The surface covered by this nanobody lay mostly along the helices of a putative Fis-like DNA-binding protein from Alphaproteobacteria. It combined a largely nonpolar patch, a row of polar side chains, and the end of a later helix with the loop that follows it. All structures and binding outcomes described here came from computational prediction, not from experiment.

Target sequence: MRQENNNLSKLITTCLQEYFKSLKGQAPAANLYENIIQTVEQPLISEILKLTDNNQRKAAEILGMNRNTLRKKMIALGLSSGHNTDKIHVLKKAS

Starting nanobody: QVQLVESGGGLVQAGGSLRLSCTASGRTSSIYSMAWFRQAPGKEREFLATVKWSDGKTYYMDSVKGRFTISRDKGKNTVYLQMDSLKPEDTAVYYCTARAEGFIYIRYWGQGTQVTVSS

A model of the two together, with the target as the first chain:
């Protein structure tokens, strides 16, 4: 029997059910709402950045969000190199 | 499942420096990134900087770039925040966090350490 899991809603449900099973009856981690949102946001933004060849302006347009909003999310999610400063990026490159 | 212990906070004069440390324990193999936040009295919690655990890449908010440096020692499961050119407006409780991979990504929080910058 083949199981279809192409529906994003079903995938999220499955991940949550597996997370709850892993708790063995213990309470979920604090801030669960934000944890779920960031879990989804990370692959969403990452895939759109791949699609646009890291063009943040194009990515923001596709995502339907302000460029500054996208930049803040990318920083918090760790999705861009050194962002906002070439000095920091150059430091990483020197290693 | 991940515990975080911060140290290095304290009182410092404006223009001075402090180095915060945060050591992770527990299920540390799932750590994807570590980050620093702060919260000043009467203000919302503010994200400052993050470091990706696998490759050490760093990301900074504009408010602190050039003055603060985040780094990690993977072998010690420790993240650092070097704070230079401190200003009175940097006075806040500083929180270490770690994001861990799993069925969902979970962010764990330390208890926080007070940094007070006197003028």
């Amino acid at each position: 029997m083949r199981q279809e899991n192409n529906n994003l809603s079903k995938l999220i449900t499955t991940c949550l059910q597996e997370y709850f099973k892993s708790l063995k009856g213990q309470a979920p981690a604090a801030n669960l709402y934000e944890n779920i949102i960031q879990t989804v946001e990370q692959p969403l933004i990452s895939e759109i950045l791949k699609l646009t060849d890291n063009n943040q302006r194009k990515a923001a347009e596709i995502l339907g969000m302000n460029r500054n909003t996208l930049r803040k999310k990318m920083i918090a999610l760790g999705l861009s190199s050194g962002h906002n400063t070439d000095k920091i990026h150059v430091l990483k490159k020197a290693s | 499942q991940v515990q975080l212990v911060e140290s290095g906070g304290g009182l410092v004069q404006a223009g001075g420096s402090l180095r915060l440390s945060c050591t992770a324990s527990g299920r540390t193999s799932s750590i994807y990134s570590m980050a620093w936040f702060r919260q000043a009295p009467g203000k919302e919690r503010e994200f400052l900087a993050t470091v990706k655990w696998s490759d050490g890449k760093t990301y900074y908010m504009d408010s602190v770039k050039g003055r603060f440096t985040i780094s990690r020692d993977k072998g010690k499961n420790t993240v650092y925040l070097q704070m230079d050119s401190l200003k009175p407006e940097d006075t806040a409780v500083y929180y270490c966090t770690a994001r861990a991979e799993g069925f969902i990504y979970i962010r764990y929080w330390g208890q926080g350490t007070q940094v007070t910058v006197s003028s």

Residues are numbered sequentially along each chain, without an antibody numbering scheme. In the starting model, the binder's CDR3 made most of the contacts. Its F103, I104 and I106 gathered around target Y19, the backbones of its Y105 and R107 hydrogen-bonded to target T39 and N35, and its R99 hydrogen-bonded to target Q42. Elsewhere, framework residues F47 and M61 rested against target I75, and Y59 of CDR2 lay on the target loop at G78 and S80. Each variant carried one swap in the binder and was compared with the parent, the best design up to that point.

## Variant 1: D55N

D55N, in CDR2, was predicted to weaken binding. The aspartate had no lasting contact with the target, and with asparagine the binder could not be placed reliably. The swap removed a negative charge while keeping nearly the same shape, but the contacts did not explain why that mattered.

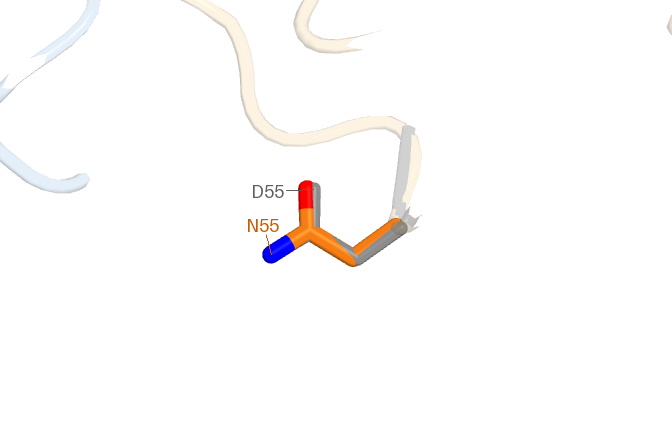
D55N overlaid on the parent's pose, with the old side chain in gray and the new one in orange; target residues, blue in these close-ups, are too distant to appear here. These views use one predicted model apiece and draw its polar contacts as dashes; the description keeps to bonds found in a majority of the models.

## Variant 2: I106Y

With I106Y, in CDR3, predicted affinity fell sharply. The isoleucine had nestled against target Y19, A29 and N35, whereas the tyrosine variant had no dependable binding pose. A long ring ending in a hydroxyl may have been a poor fit for a site occupied by a compact, branched hydrocarbon.

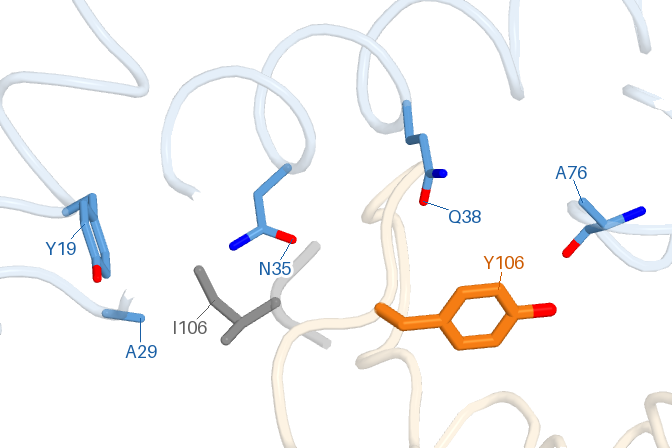
I106Y overlaid on the parent's pose, near target Y19, A29, N35, Q38 and A76.

## Variant 3: R107E

R107E, at the next CDR3 position, was predicted to be severely damaging. The arginine had hydrogen-bonded to target N35 through its backbone, which glutamate could in principle also do, yet no convincing complex emerged. Reversing the charge may have disturbed the local electrostatics or the conformation that presented this backbone.

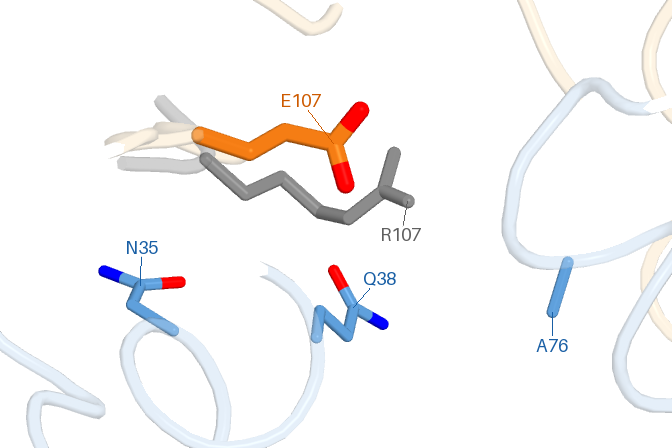
R107E beside target N35, Q38 and A76.

## Variant 4: I106K

I106K came out far behind in the prediction. The isoleucine's fit against target Y19, A29 and N35 gave way to an uncertain placement of the binder. Lysine has a hydrocarbon stem, but it is flexible and ends in a charge that is costly to shield from water, so it probably made a poor substitute.

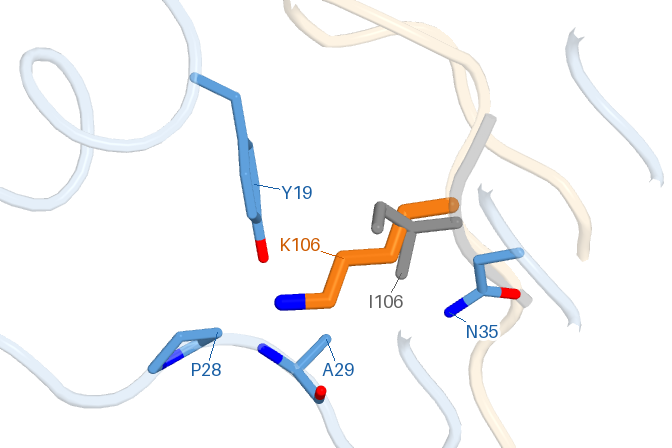
I106K overlaid on the parent's pose, with target Y19, P28, A29 and N35.

## Variant 5: Y59H

Y59H, in CDR2, was predicted to strengthen binding. The tyrosine had lain against target G78 and S80, while the histidine kept G78 and touched I75 in place of S80. Its smaller ring, still flat and able to form hydrogen bonds, may have sat more comfortably where the target helix gave way to a loop. This variant became the parent.

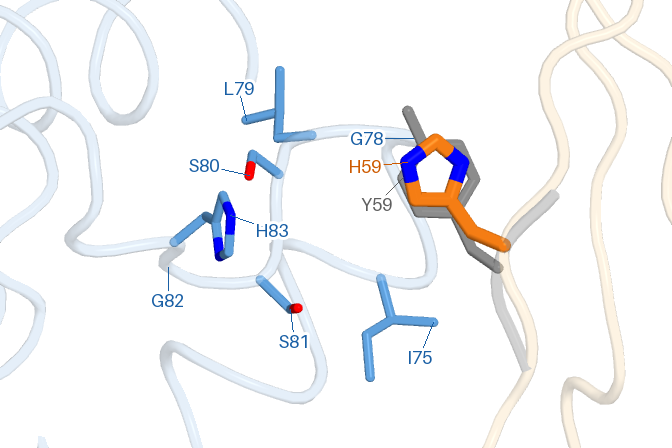
Y59H with target I75 and the stretch from G78 to H83.

## Variant 6: T58R

Predicted affinity rose again when T58R was added in CDR2. The threonine had made no consistent contact, and the longer arginine just brushed target N84, T85 and D86. Binder F103 also gained a contact with target C15 relative to the parent. Attraction between the arginine and D86 might have helped, although no salt bridge was seen and such light contact was weak evidence. The new parent carried both Y59H and T58R.

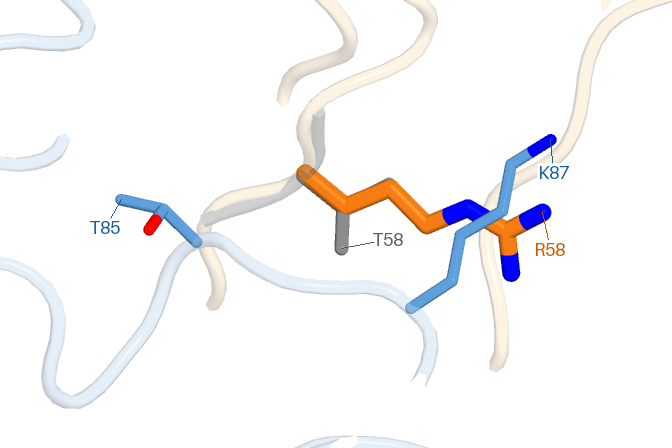
T58R near target T85 and K87, with the earlier binder overlaid on the new pose.

## Variant 7: I106F

I106F was predicted to weaken binding greatly. Where isoleucine had met target Y19, A29 and N35, phenylalanine left the binder without a well-defined pose. Since this ring has neither a hydroxyl nor a charge, polarity alone could not account for the losses at this position. Shape seemed the likelier constraint.

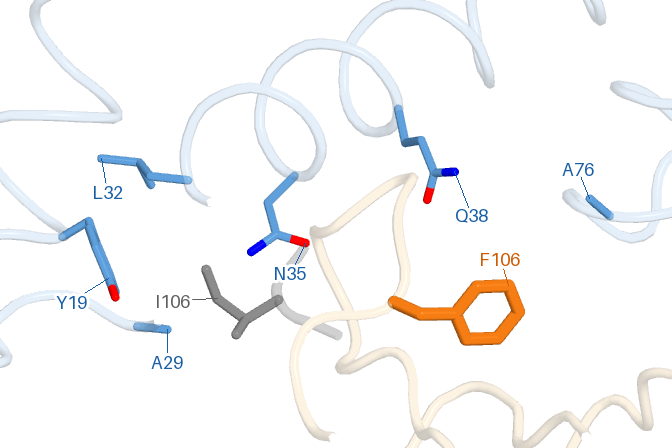
I106F overlaid on the parent's pose, among target Y19, A29, L32, N35, Q38 and A76.

## Variant 8: R99M

With R99M, in CDR3, predicted affinity decreased. The arginine had hydrogen-bonded to target Q42, but methionine, which lacks a comparable donor, only grazed target Q38. The binder shifted, and its Y105 came to lie against Q42 and hydrogen-bond to it. That substitute contact apparently did not make up for the original arrangement.

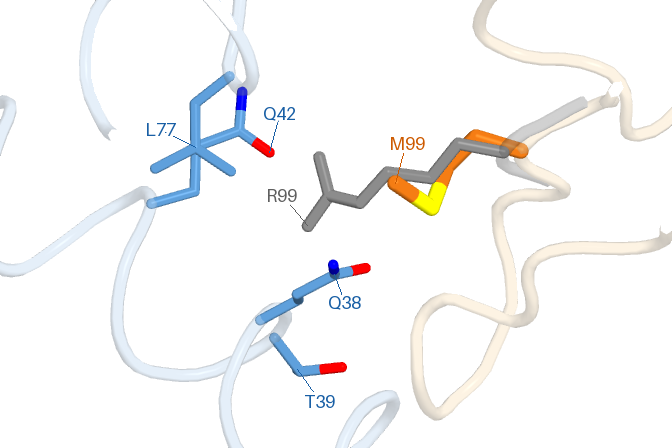
R99M with target Q38, T39, Q42 and L77.

## Variant 9: R99Y

R99Y was predicted to be highly damaging. The tyrosine preserved the hydrogen bond to target Q42 and added contact with target L77, while binder R107 gained a hydrogen bond to the backbone of target A76. The only loss was between binder H59 and target G78, so the contacts gave little account of so large a setback. Arginine's charge or flexible reach may have mattered beyond the bond itself.

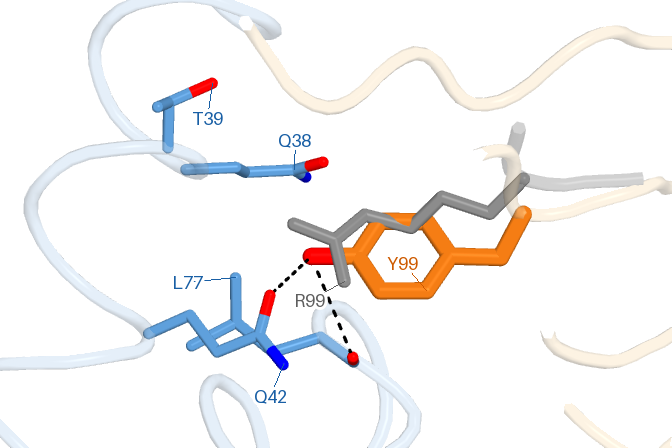
R99Y beside target Q38, T39, Q42 and L77.

## Variant 10: F103N

Predicted affinity dropped steeply with F103N, in CDR3. The phenylalanine had covered target C15, E18 and Y19, and the asparagine variant found no reliable position on the target. A polar amide was probably ill suited to covering the cysteine and the tyrosine ring.

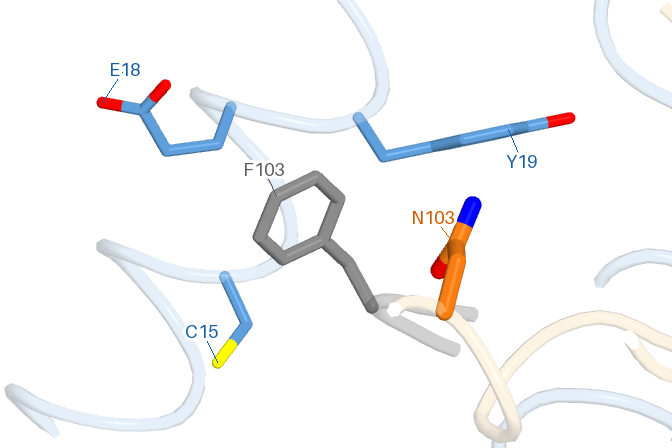
F103N against target C15, E18 and Y19.

## Variant 11: I104P

I104P, also in CDR3, came out far behind in the prediction. In the parent, the isoleucine pressed against target Y19 and I36; with proline, the modelled complex was too uncertain to interpret. Proline reaches less far, restricts the backbone and removes its amide hydrogen, any of which could have upset this part of the loop.

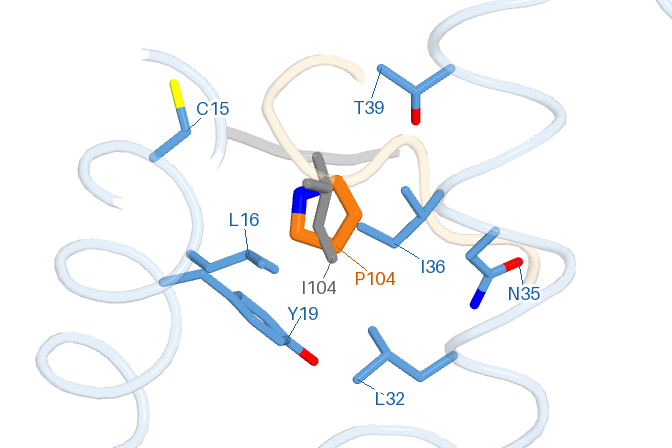
I104P with target C15, L16, Y19, L32, N35, I36 and T39.

## Variant 12: I106M

I106M was likewise predicted to be severely damaging. No trustworthy pose replaced the one in which isoleucine touched target Y19, A29 and N35. Methionine is nonpolar and similar in volume, but unbranched. Together with tyrosine, lysine and phenylalanine, it suggested a need for isoleucine's branch close to the backbone, which could both fill the site and hold the chain extended.

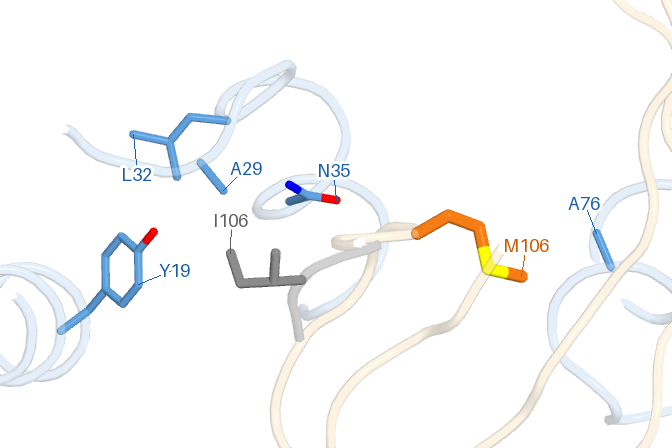
I106M overlaid on the parent's pose, near target Y19, A29, L32, N35 and A76.

## Variant 13: G56E

G56E, in CDR2, was predicted to weaken binding. Neither residue made a persistent contact with the target, yet the binder changed position. The contacts offered no explanation, though glycine often permits turn geometries that are strained for other residues.

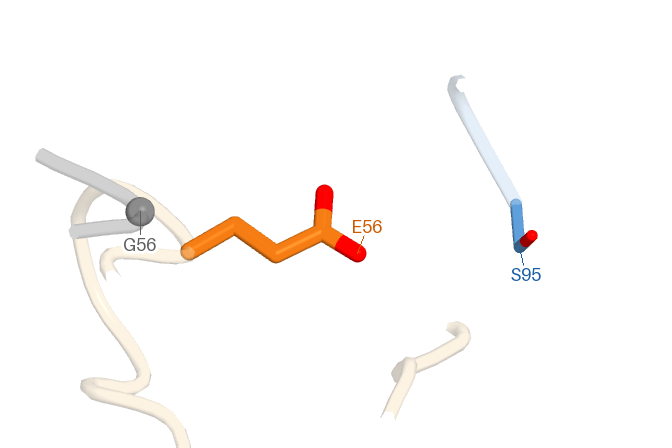
G56E with target S95.

## Variant 14: I104L

Predicted affinity fell with I104L. Leucine touched target Y19 and I36 just as isoleucine had, but the binder shifted and its I106 lost contact with target A29. The two side chains are isomers, so moving a branch outward by one carbon was apparently enough to disturb the neighboring fit.

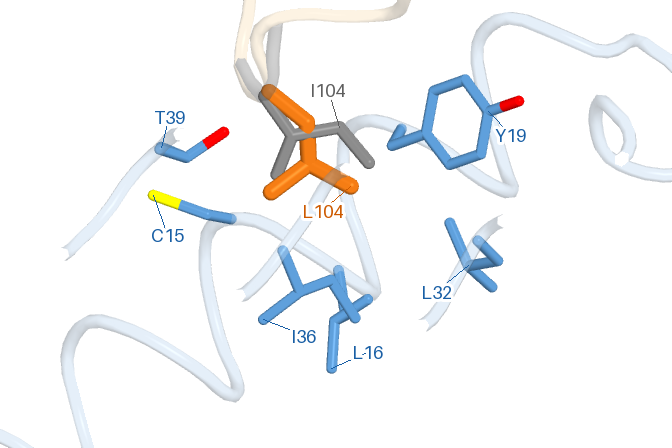
I104L among target C15, L16, Y19, L32, I36 and T39.

## Variant 15: F103P

F103P was predicted to be advantageous. Proline retained the phenylalanine's contacts with target C15, E18 and Y19. Binder I104 now also reached target C15 and L16, and binder H59 gained a hydrogen bond to the backbone of target S80. Unlike asparagine, proline offered a nonpolar ring, and its small size and rigidity may have let I104 settle further in. The swap joined Y59H and T58R in the parent.

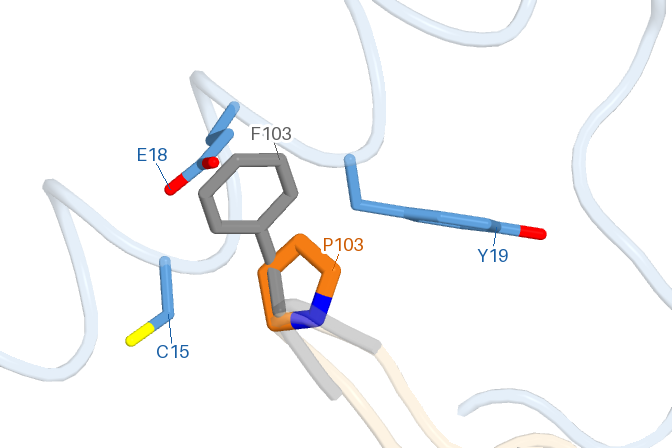
F103P beside target C15, E18 and Y19.

## Variant 16: Y32W

Y32W, in CDR1, came out behind in the prediction. The parent's tyrosine hydrogen-bonded to target Q42, whereas tryptophan merely leaned against it. The bond from binder H59 to the backbone of target S80 also disappeared. The bulkier ring, lacking the hydroxyl, seemed to trade a directed polar interaction for a less useful surface contact.

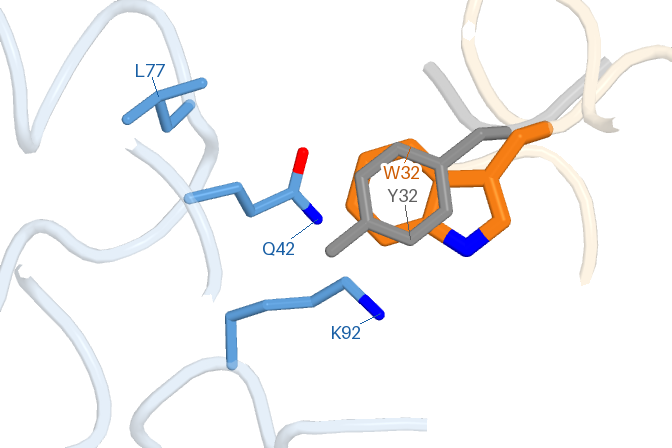
Y32W with target Q42, L77 and K92.

## The resulting design

The best design carried T58R, Y59H and F103P. It came out far ahead of the starting nanobody in the prediction, although its modelled interface was only moderately certain.

Final nanobody: QVQLVESGGGLVQAGGSLRLSCTASGRTSSIYSMAWFRQAPGKEREFLATVKWSDGKRHYMDSVKGRFTISRDKGKNTVYLQMDSLKPEDTAVYYCTARAEGPIYIRYWGQGTQVTVSS

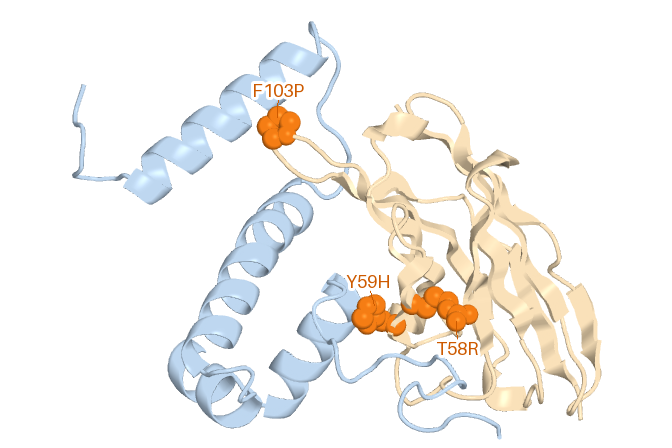
The whole final complex, with the target in pale blue, the binder in pale orange and the side chains that differ from the start as orange spheres.

## What the target asked of a binder

The predictions favored closely fitting nonpolar side chains around target Y19. Proline was preferred at binder position 103, against target C15, E18 and Y19, and isoleucine at both 104 and 106, with I104 extending to target L16 and I36. Alongside them, the backbones of binder Y105 and R107 bonded to target T39 and N35, while target Q42 was best served by hydrogen bonds from binder Y32 and R99.

At the other patch, the predictions favored histidine at binder position 59, against target G78 and S80, and arginine at 58, though the latter held no firm contact in the final model. Framework F47 and M61 covered target I75, and binder D62 formed a salt bridge with target R71, but these positions were never varied.

The predictions argued against aromatic or unbranched replacements at binder position 106, leucine or proline at 104, asparagine at 103, glutamate at 107, and the swaps tried at either partner of Q42. They also favored keeping binder D55 and G56, even though neither had a steady hold on the target.